# Mutating a minibinder against a DUF1540 domain-containing protein

The target is a DUF1540 domain-containing protein from Eubacteriales.

Target sequence: MPRLDCSVVNCRYNQDHGCTRDNISVGGAGANSTSETCCDSFEEKRSDTMTNSTKEPSLKVNIRCEAKKCMHNDDCTCRADGIDVGGSNACRCEQTACGTFCRK

Starting binder: SPERLHEAQRRIFEITDRLAEIRFPDPEEALRAFEREVHRLAVDELGFSEEEAEFMFEDHAGFFGREYEREQQ

Predicted complex (target, then binder):
């Protein structure tokens, strides 16, 4: 399972740069660059909603990925050693990105 | 090395966050500042080639531009 460093602190699943989900999906079918990718699993924290502190965050997650032009993509599964997801001020998934994307 | 590349990508997102908070005279000046910071990080600090740094810049430029415009409004 790839290591995840997620700086999207506005995501409800983000805790300490990890993710409380077991699986995430990276979007960007047809992406040619990091800028055209996103984390489809992103959900915005609500200002009146407490963070789910009982779920243990993981620095290793299963990653599905639609960006088939990425060198790390193997049959829609990410085989990178780790990925970096950015977009700390995101309110929508399109405002996130996978920085590890690398075109074949 | 994978560790060096990982640090570069993480730091480029940090550069984006920092520069998006700064008011530049126009978006092209913001993008040139972003390019300079990415090249400084990649070449001077982390030891990537200029070609690798240019790739990293081009790879992130669209995302930076959208974040900059969003933060200025």
């Amino acid at each position: 399972m790839p290591r995840l460093d997620c700086s999207v602190v506005n995501c409800r699943y983000n805790q300490d740069h990890g993710c409380t989900r077991d699986n995430i999906s990276v979007g960007g079918a047809g992406a040619n660059s990091t800028s055209e990718t996103c984390c489809d699993s992103f959900e915005e924290k609500r200002s009146d909603t407490m963070t789910n502190s009982t779920k243990e965050p993981s620095l290793k997650v299963n990653i599905r990925c639609e960006a088939k032009k990425c060198m790390h993509n193997d049959d829609c599964t990410c085989r990178a050693d780790g990925i970096d997801v950015g977009g700390s001020n995101a309110c929508r998934c399109e405002q996130t990105a996978c920085g590890t994307f690398c075109r074949k | 090395s994978p560790e060096r590349l990982h640090e570069a990508q993480r730091r480029i997102f940090e550069i984006t966050d920092r520069l998006a908070e700064i008011r530049f005279p126009d978006p092209e000046e913001a993008l040139r500042a972003f390019e300079r910071e990415v090249h400084r990080l990649a070449v001077d600090e982390l030891g990537f080639s200029e070609e690798e740094a240019e790739f990293m810049f081009e790879d992130h430029a669209g995302f930076f531009g959208r974040e900059y415009e969003r933060e200025q409004q």

All structures and binding effects described here are computed, not measured.

## Helix 3 and the target's Thr34–Ser35 loop

Round 1 makes F63M in the binder's helix 3, and predicted affinity is far lower. Phe63 rests against the target's Ser35, Gln95, Thr96 and Ala97, and its backbone hydrogen-bonds to Ser35. Methionine yields no reliable complex, perhaps because a flexible chain cannot bridge these two loops as a flat ring does. The starting binder remains the working design.

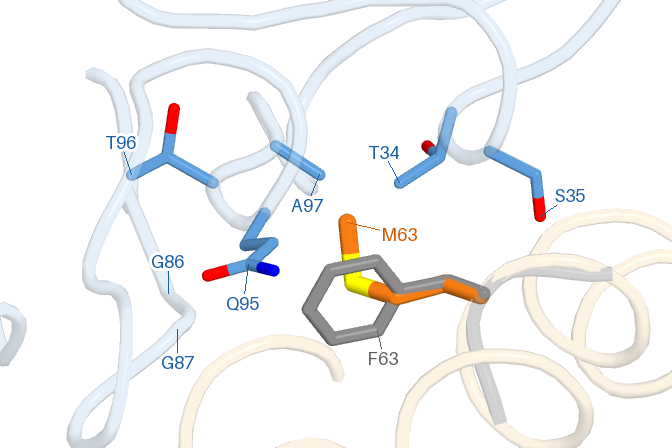
F63M overlaid on the earlier pose, with the old side chain gray, the new one orange, and target residues including Ser35, Gln95 and Ala97 blue. Each close-up shows one of several predicted models, with close polar atoms joined by dashes; the description keeps to bonds found in a majority of the models.

Round 2 tries D59L, one turn earlier, and the calculation strongly disfavors it. Binder Asp59 hydrogen-bonds to target Thr34 and, through its backbone, to Ser35. The variant cannot be placed with confidence, which suggests that leucine suits this polar loop poorly.

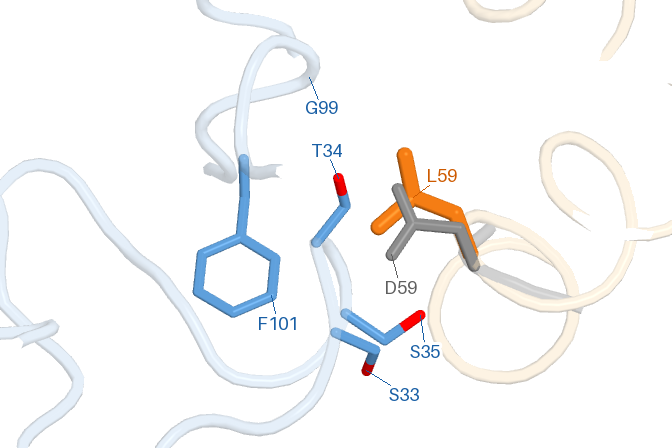
D59L overlaid on the earlier pose, beside target Ser33, Thr34 and Ser35.

Round 3 combines Q9Y/F24L/H60M/F63R, spanning helix 1, a loop and helix 3, and scores far below the working design. Binder Gln9 contacts target Asp84 and Gly99, whereas Phe24 has no steady contact and His60 only grazes the surface. No dependable complex emerges. Losing the Phe63 ring is a plausible cause, but it is not isolated here.

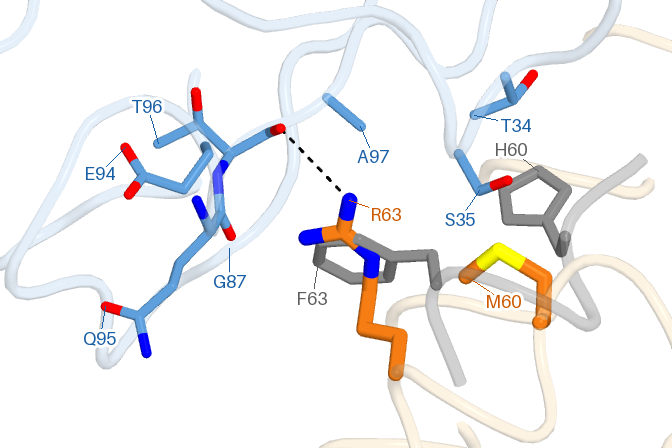
F63R and H60M near target Thr34, Ser35, Gln95 and Ala97.

With H60Q in round 4, predicted affinity decreases. Like histidine, glutamine only brushes target Thr34 and Gly99. Elsewhere, the binder gains hydrogen bonds to target Thr100 and Glu94, but its Phe13 loses contact with Ala97 and its Asp59 loses a backbone bond to Ser35. The cost may therefore be indirect.

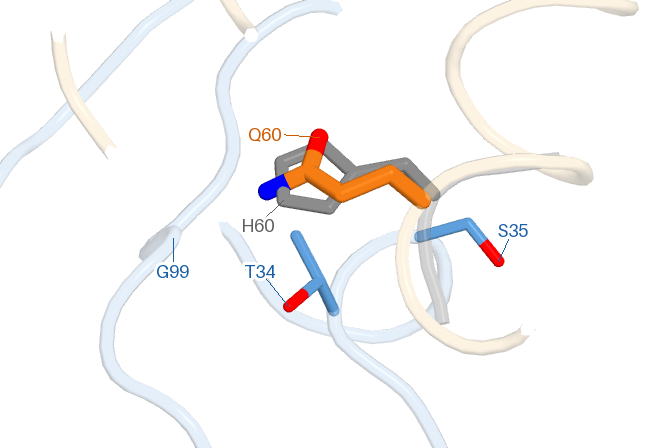
H60Q beside target Thr34, Ser35 and Gly99.

## The surface around target Ala97

Round 5 introduces F13I in helix 1, which is predicted to be very harmful. Phe13 lies across the target's Asp84, Val85, Gly86, Ala97 and Gly99, and isoleucine gives no convincing binding mode. Glycine and alanine leave backbone exposed, and a broad ring probably covers that better than a short, branched chain.

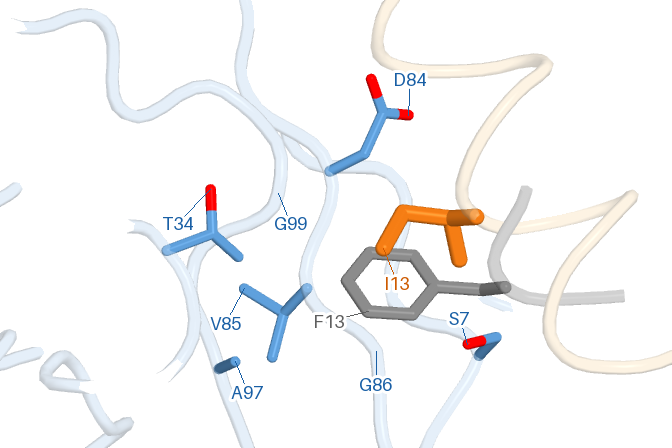
F13I with target Val85, Gly86, Ala97 and Gly99.

F63L, in round 6, scores far below the working design. Leucine is hydrophobic too, yet with it replacing the ring between target Ser35 and Ala97, the binder has no trustworthy placement. Together with the methionine result, this implies that shape matters here.

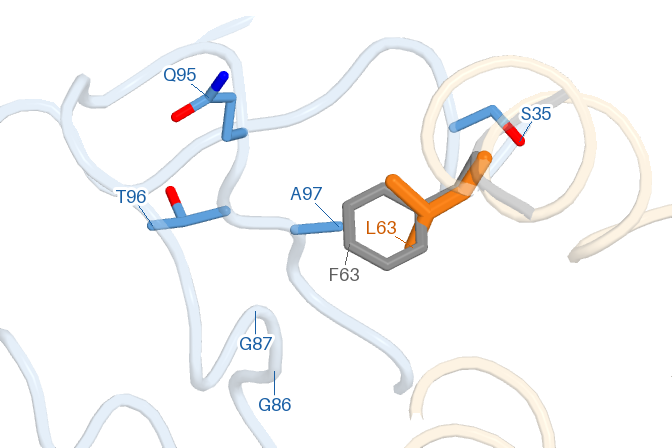
F63L among target Ser35, Gln95, Thr96 and Ala97.

Round 7 puts D59T/A61G/F63Y/E67Q into helix 3, and predicted affinity drops sharply. Binder Ala61 and Glu67 only skim target Ser35 and Gln95, respectively, so suspicion falls on the more engaged positions 59 and 63. With four mutations and no reliable structure, tyrosine cannot be blamed specifically.

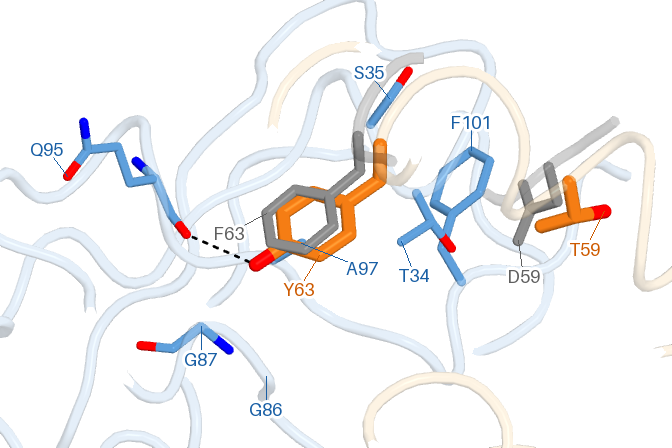
F63Y and D59T near target Thr34, Ser35, Gln95 and Ala97.

Round 8 tests F13Y, which the calculation heavily disfavors. The ring that covers target Val85 and Gly86 merely gains a hydroxyl, yet the complex becomes uncertain. That group may lack room or a hydrogen-bond partner.

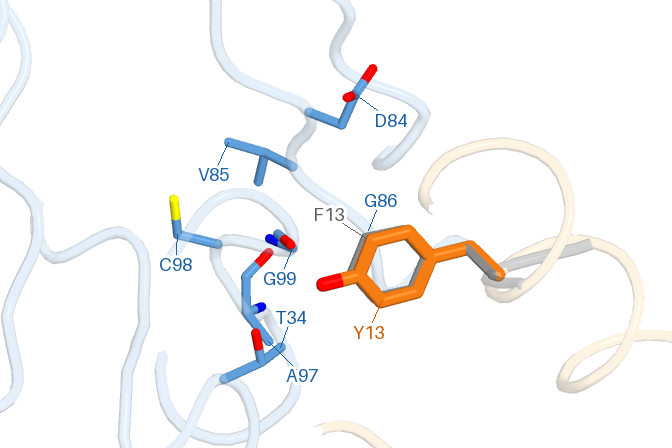
F13Y overlaid on the earlier pose, with target Val85, Gly86, Ala97 and Gly99.

## The target's Gln95–Thr100 loop

In round 9, E67L in helix 3 is predicted to be harmless, scoring about level with the working design. Leucine settles against target Gln95, which glutamate hardly reaches, and binder Arg66 adds a hydrogen bond to the backbone of target Glu94. These contacts bring no clear gain, and the mutation is not kept.

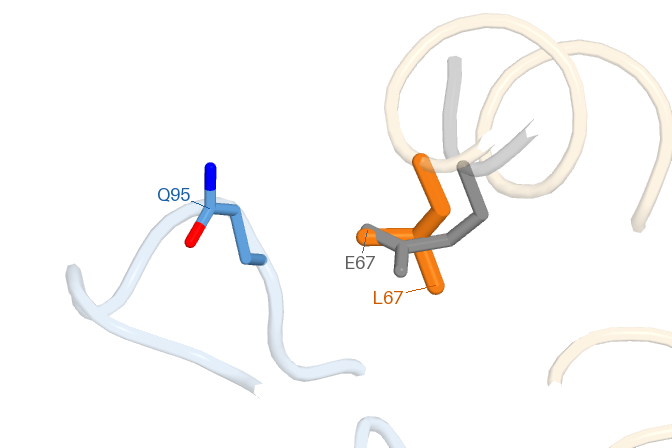
E67L next to target Gln95.

Round 10 makes Q9E in helix 1, and predicted affinity increases. Gln9 lies against target Asp84 and Gly99 and hydrogen-bonds to the Gly99 backbone. Glutamate keeps both neighbors but bonds to target Thr100 instead, also packing against it. A carboxylate is a good hydrogen-bond acceptor, and the new interaction apparently outweighs the nearby negative charge of Asp84. Q9E enters the working design.

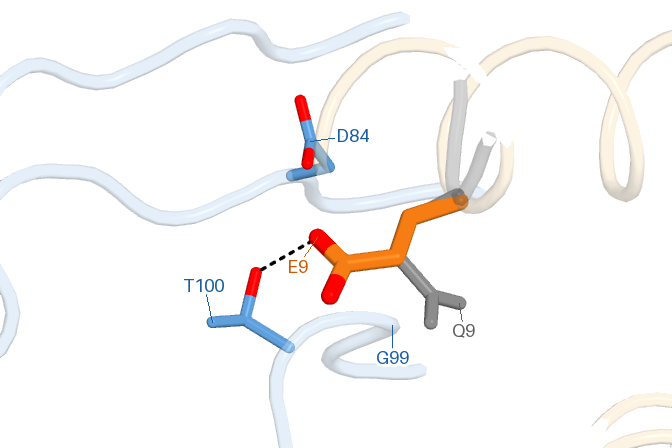
Q9E with target Asp84, Gly99 and Thr100.

Round 11 applies E9S/H60Q/E69L/E71L across helices 1 and 3, and scores below the new working design. Ser9 gives up target Thr100 for a bond to the Gly99 backbone. Binder Gln60 and Leu71 rest on target Thr34 and Asn89, respectively, while Leu69 makes no lasting contact. The binder's Asp59 and Gly62 also lose backbone bonds to target Ser35. The lost hydrogen bonds may outweigh the added packing, though individual effects cannot be separated.

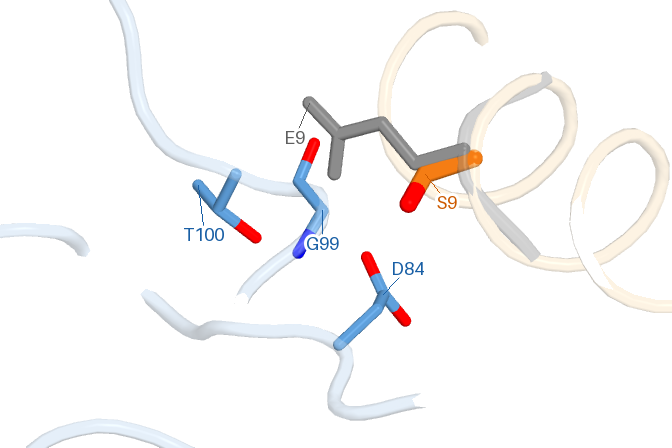
E9S beside target Asp84, Gly99 and Thr100.

For H60Y in round 12, predicted affinity is much lower. Binder His60 sits at the fringe of target Thr34, Ser35 and Gly99, and the tyrosine variant has no credible bound arrangement. Such light contacts do not explain so large a loss.

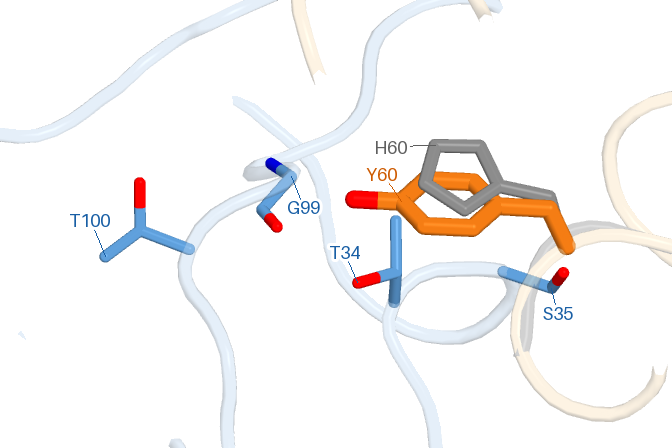
H60Y overlaid on the earlier pose, near target Thr34, Ser35 and Gly99.

## The target's Val85–Asn89 stretch

Round 13 repeats F13Y, now alongside Glu9, and it again scores far below the working design. Phe13 here covers target Val85, Gly86, Ala97 and Gly99. Tyrosine leaves the complex unresolved in both backgrounds, supporting the idea that this patch does not accommodate the hydroxyl.

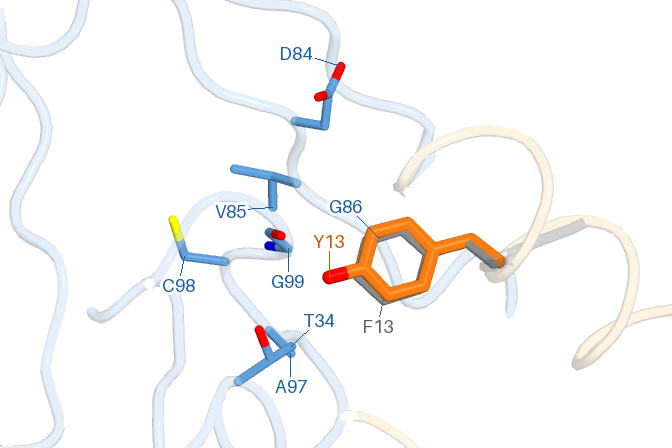
F13Y overlaid on the Glu9 design's pose, with target Val85, Gly86 and Ala97.

Round 14 tries F13K, and the calculation strongly disfavors it. No reliable complex is found. Lysine offers no flat face to target Gly86 and Ala97, and burying its charge there would probably be costly.

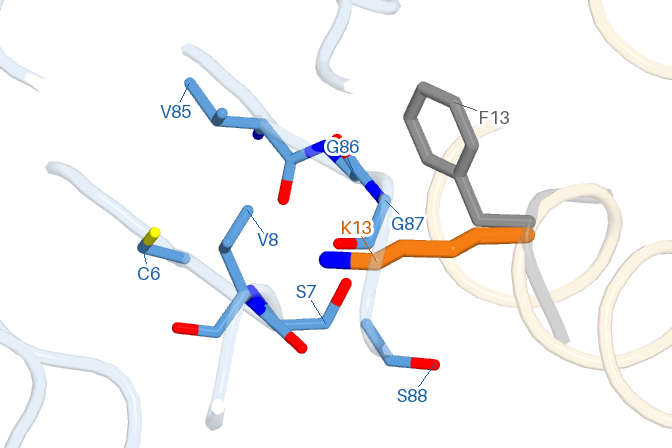
F13K overlaid on the earlier pose, near target Ser7, Val85 and Gly86.

D17L, a turn further along helix 1 in round 15, is predicted to be very harmful. Asp17 hydrogen-bonds to target Ser88, which a leucine side chain cannot do. The binder's placement becomes uncertain, suggesting that this bond helps position the helix.

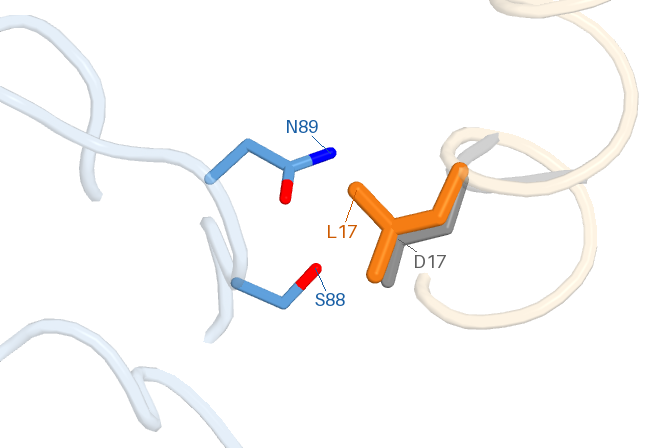
D17L overlaid on the earlier pose, beside target Ser88 and Asn89.

Round 16 makes E71L alone, near the end of helix 3, and predicted affinity is higher. Glu71 hydrogen-bonds to target Asn89 in the starting binder but scarcely reaches it in the working design. Leucine packs against Asn89, plausibly replacing an underused charge with useful contact. The same mutation was part of round 11, showing how a combination can conceal a favorable change. E71L is carried forward.

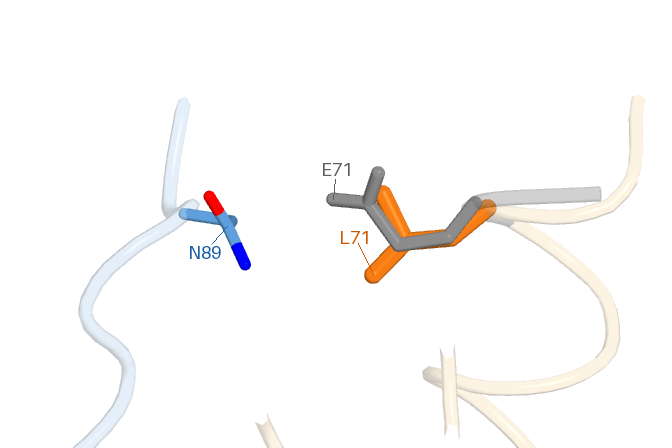
E71L next to target Asn89.

## Where target Thr34 and Gly99 face helix 3

Round 17 combines E29A/F55E/H60Y/E67Q, the first in helix 2 and the rest in helix 3, and scores above the working design. All four are kept. Binder positions 29 and 55 have no steady target contact before or after, and position 67 stays marginal. His60 by now rests on target Thr34; tyrosine retains that contact, reaches target Gly99 and hydrogen-bonds to its backbone. Binder His6 gains a hydrogen bond to target Asp81, and binder Arg10 a salt bridge to target Asp84, while Asp59 lets go of Thr34.

Tyr60 looks useful, but H60Y alone was strongly disfavored in round 12. Its effect seems to depend on the surrounding sequence, and the credit belongs to the set.

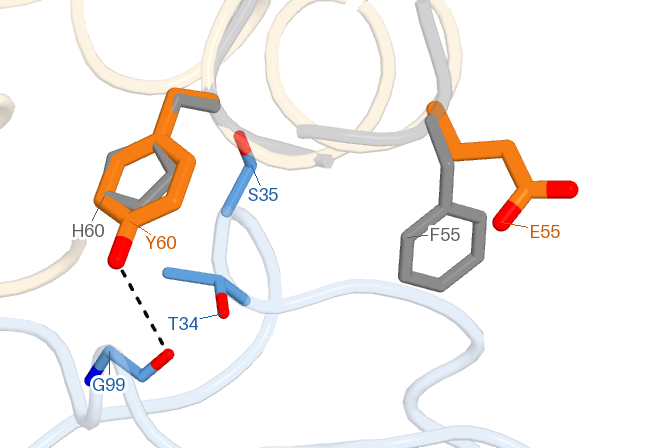
H60Y and F55E, with target Thr34, Ser35 and Gly99.

## The whole interface

The best design carries Q9E/E29A/F55E/H60Y/E67Q/E71L. Its predicted affinity is far higher than the starting binder's, and its interface is modelled with confidence.

Final binder: SPERLHEAERRIFEITDRLAEIRFPDPEAALRAFEREVHRLAVDELGFSEEEAEEMFEDYAGFFGRQYERLQQ

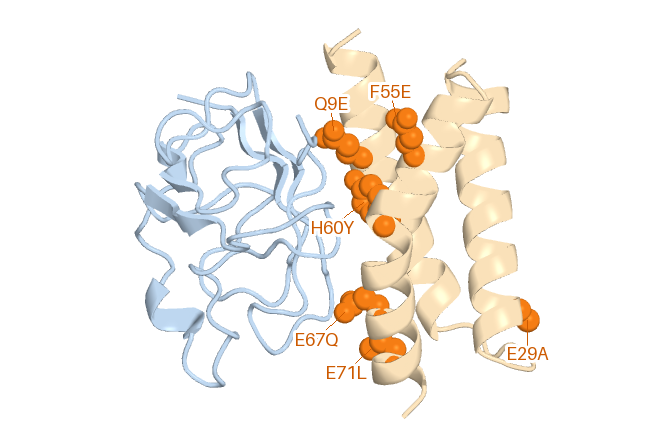
The final complex, with the target pale blue, the binder pale orange and side chains that differ from the start as orange spheres.

The predictions favor two phenylalanines on the binder: Phe13 over the target's Val85, Gly86, Ala97 and Gly99, and Phe63 between its Ser35 and Gln95–Ala97. Around them, they favor aspartate at 17 for target Ser88, glutamate at 9 for target Thr100, and leucine at 71 against target Asn89. Aspartate is also preferred at 59, although in the final model only its backbone bonds to the target, joining binder Gly62 and Phe63 in holding Ser35. Binder His6 and Arg10 supply partners for the target's acidic Asp81 and Asp84.

The calculations argue against replacing either phenylalanine, even conservatively, and against leucine at 17 or 59. At position 60, they disfavor glutamine or tyrosine as a lone mutation, and favor tyrosine only in the combination found in the final binder.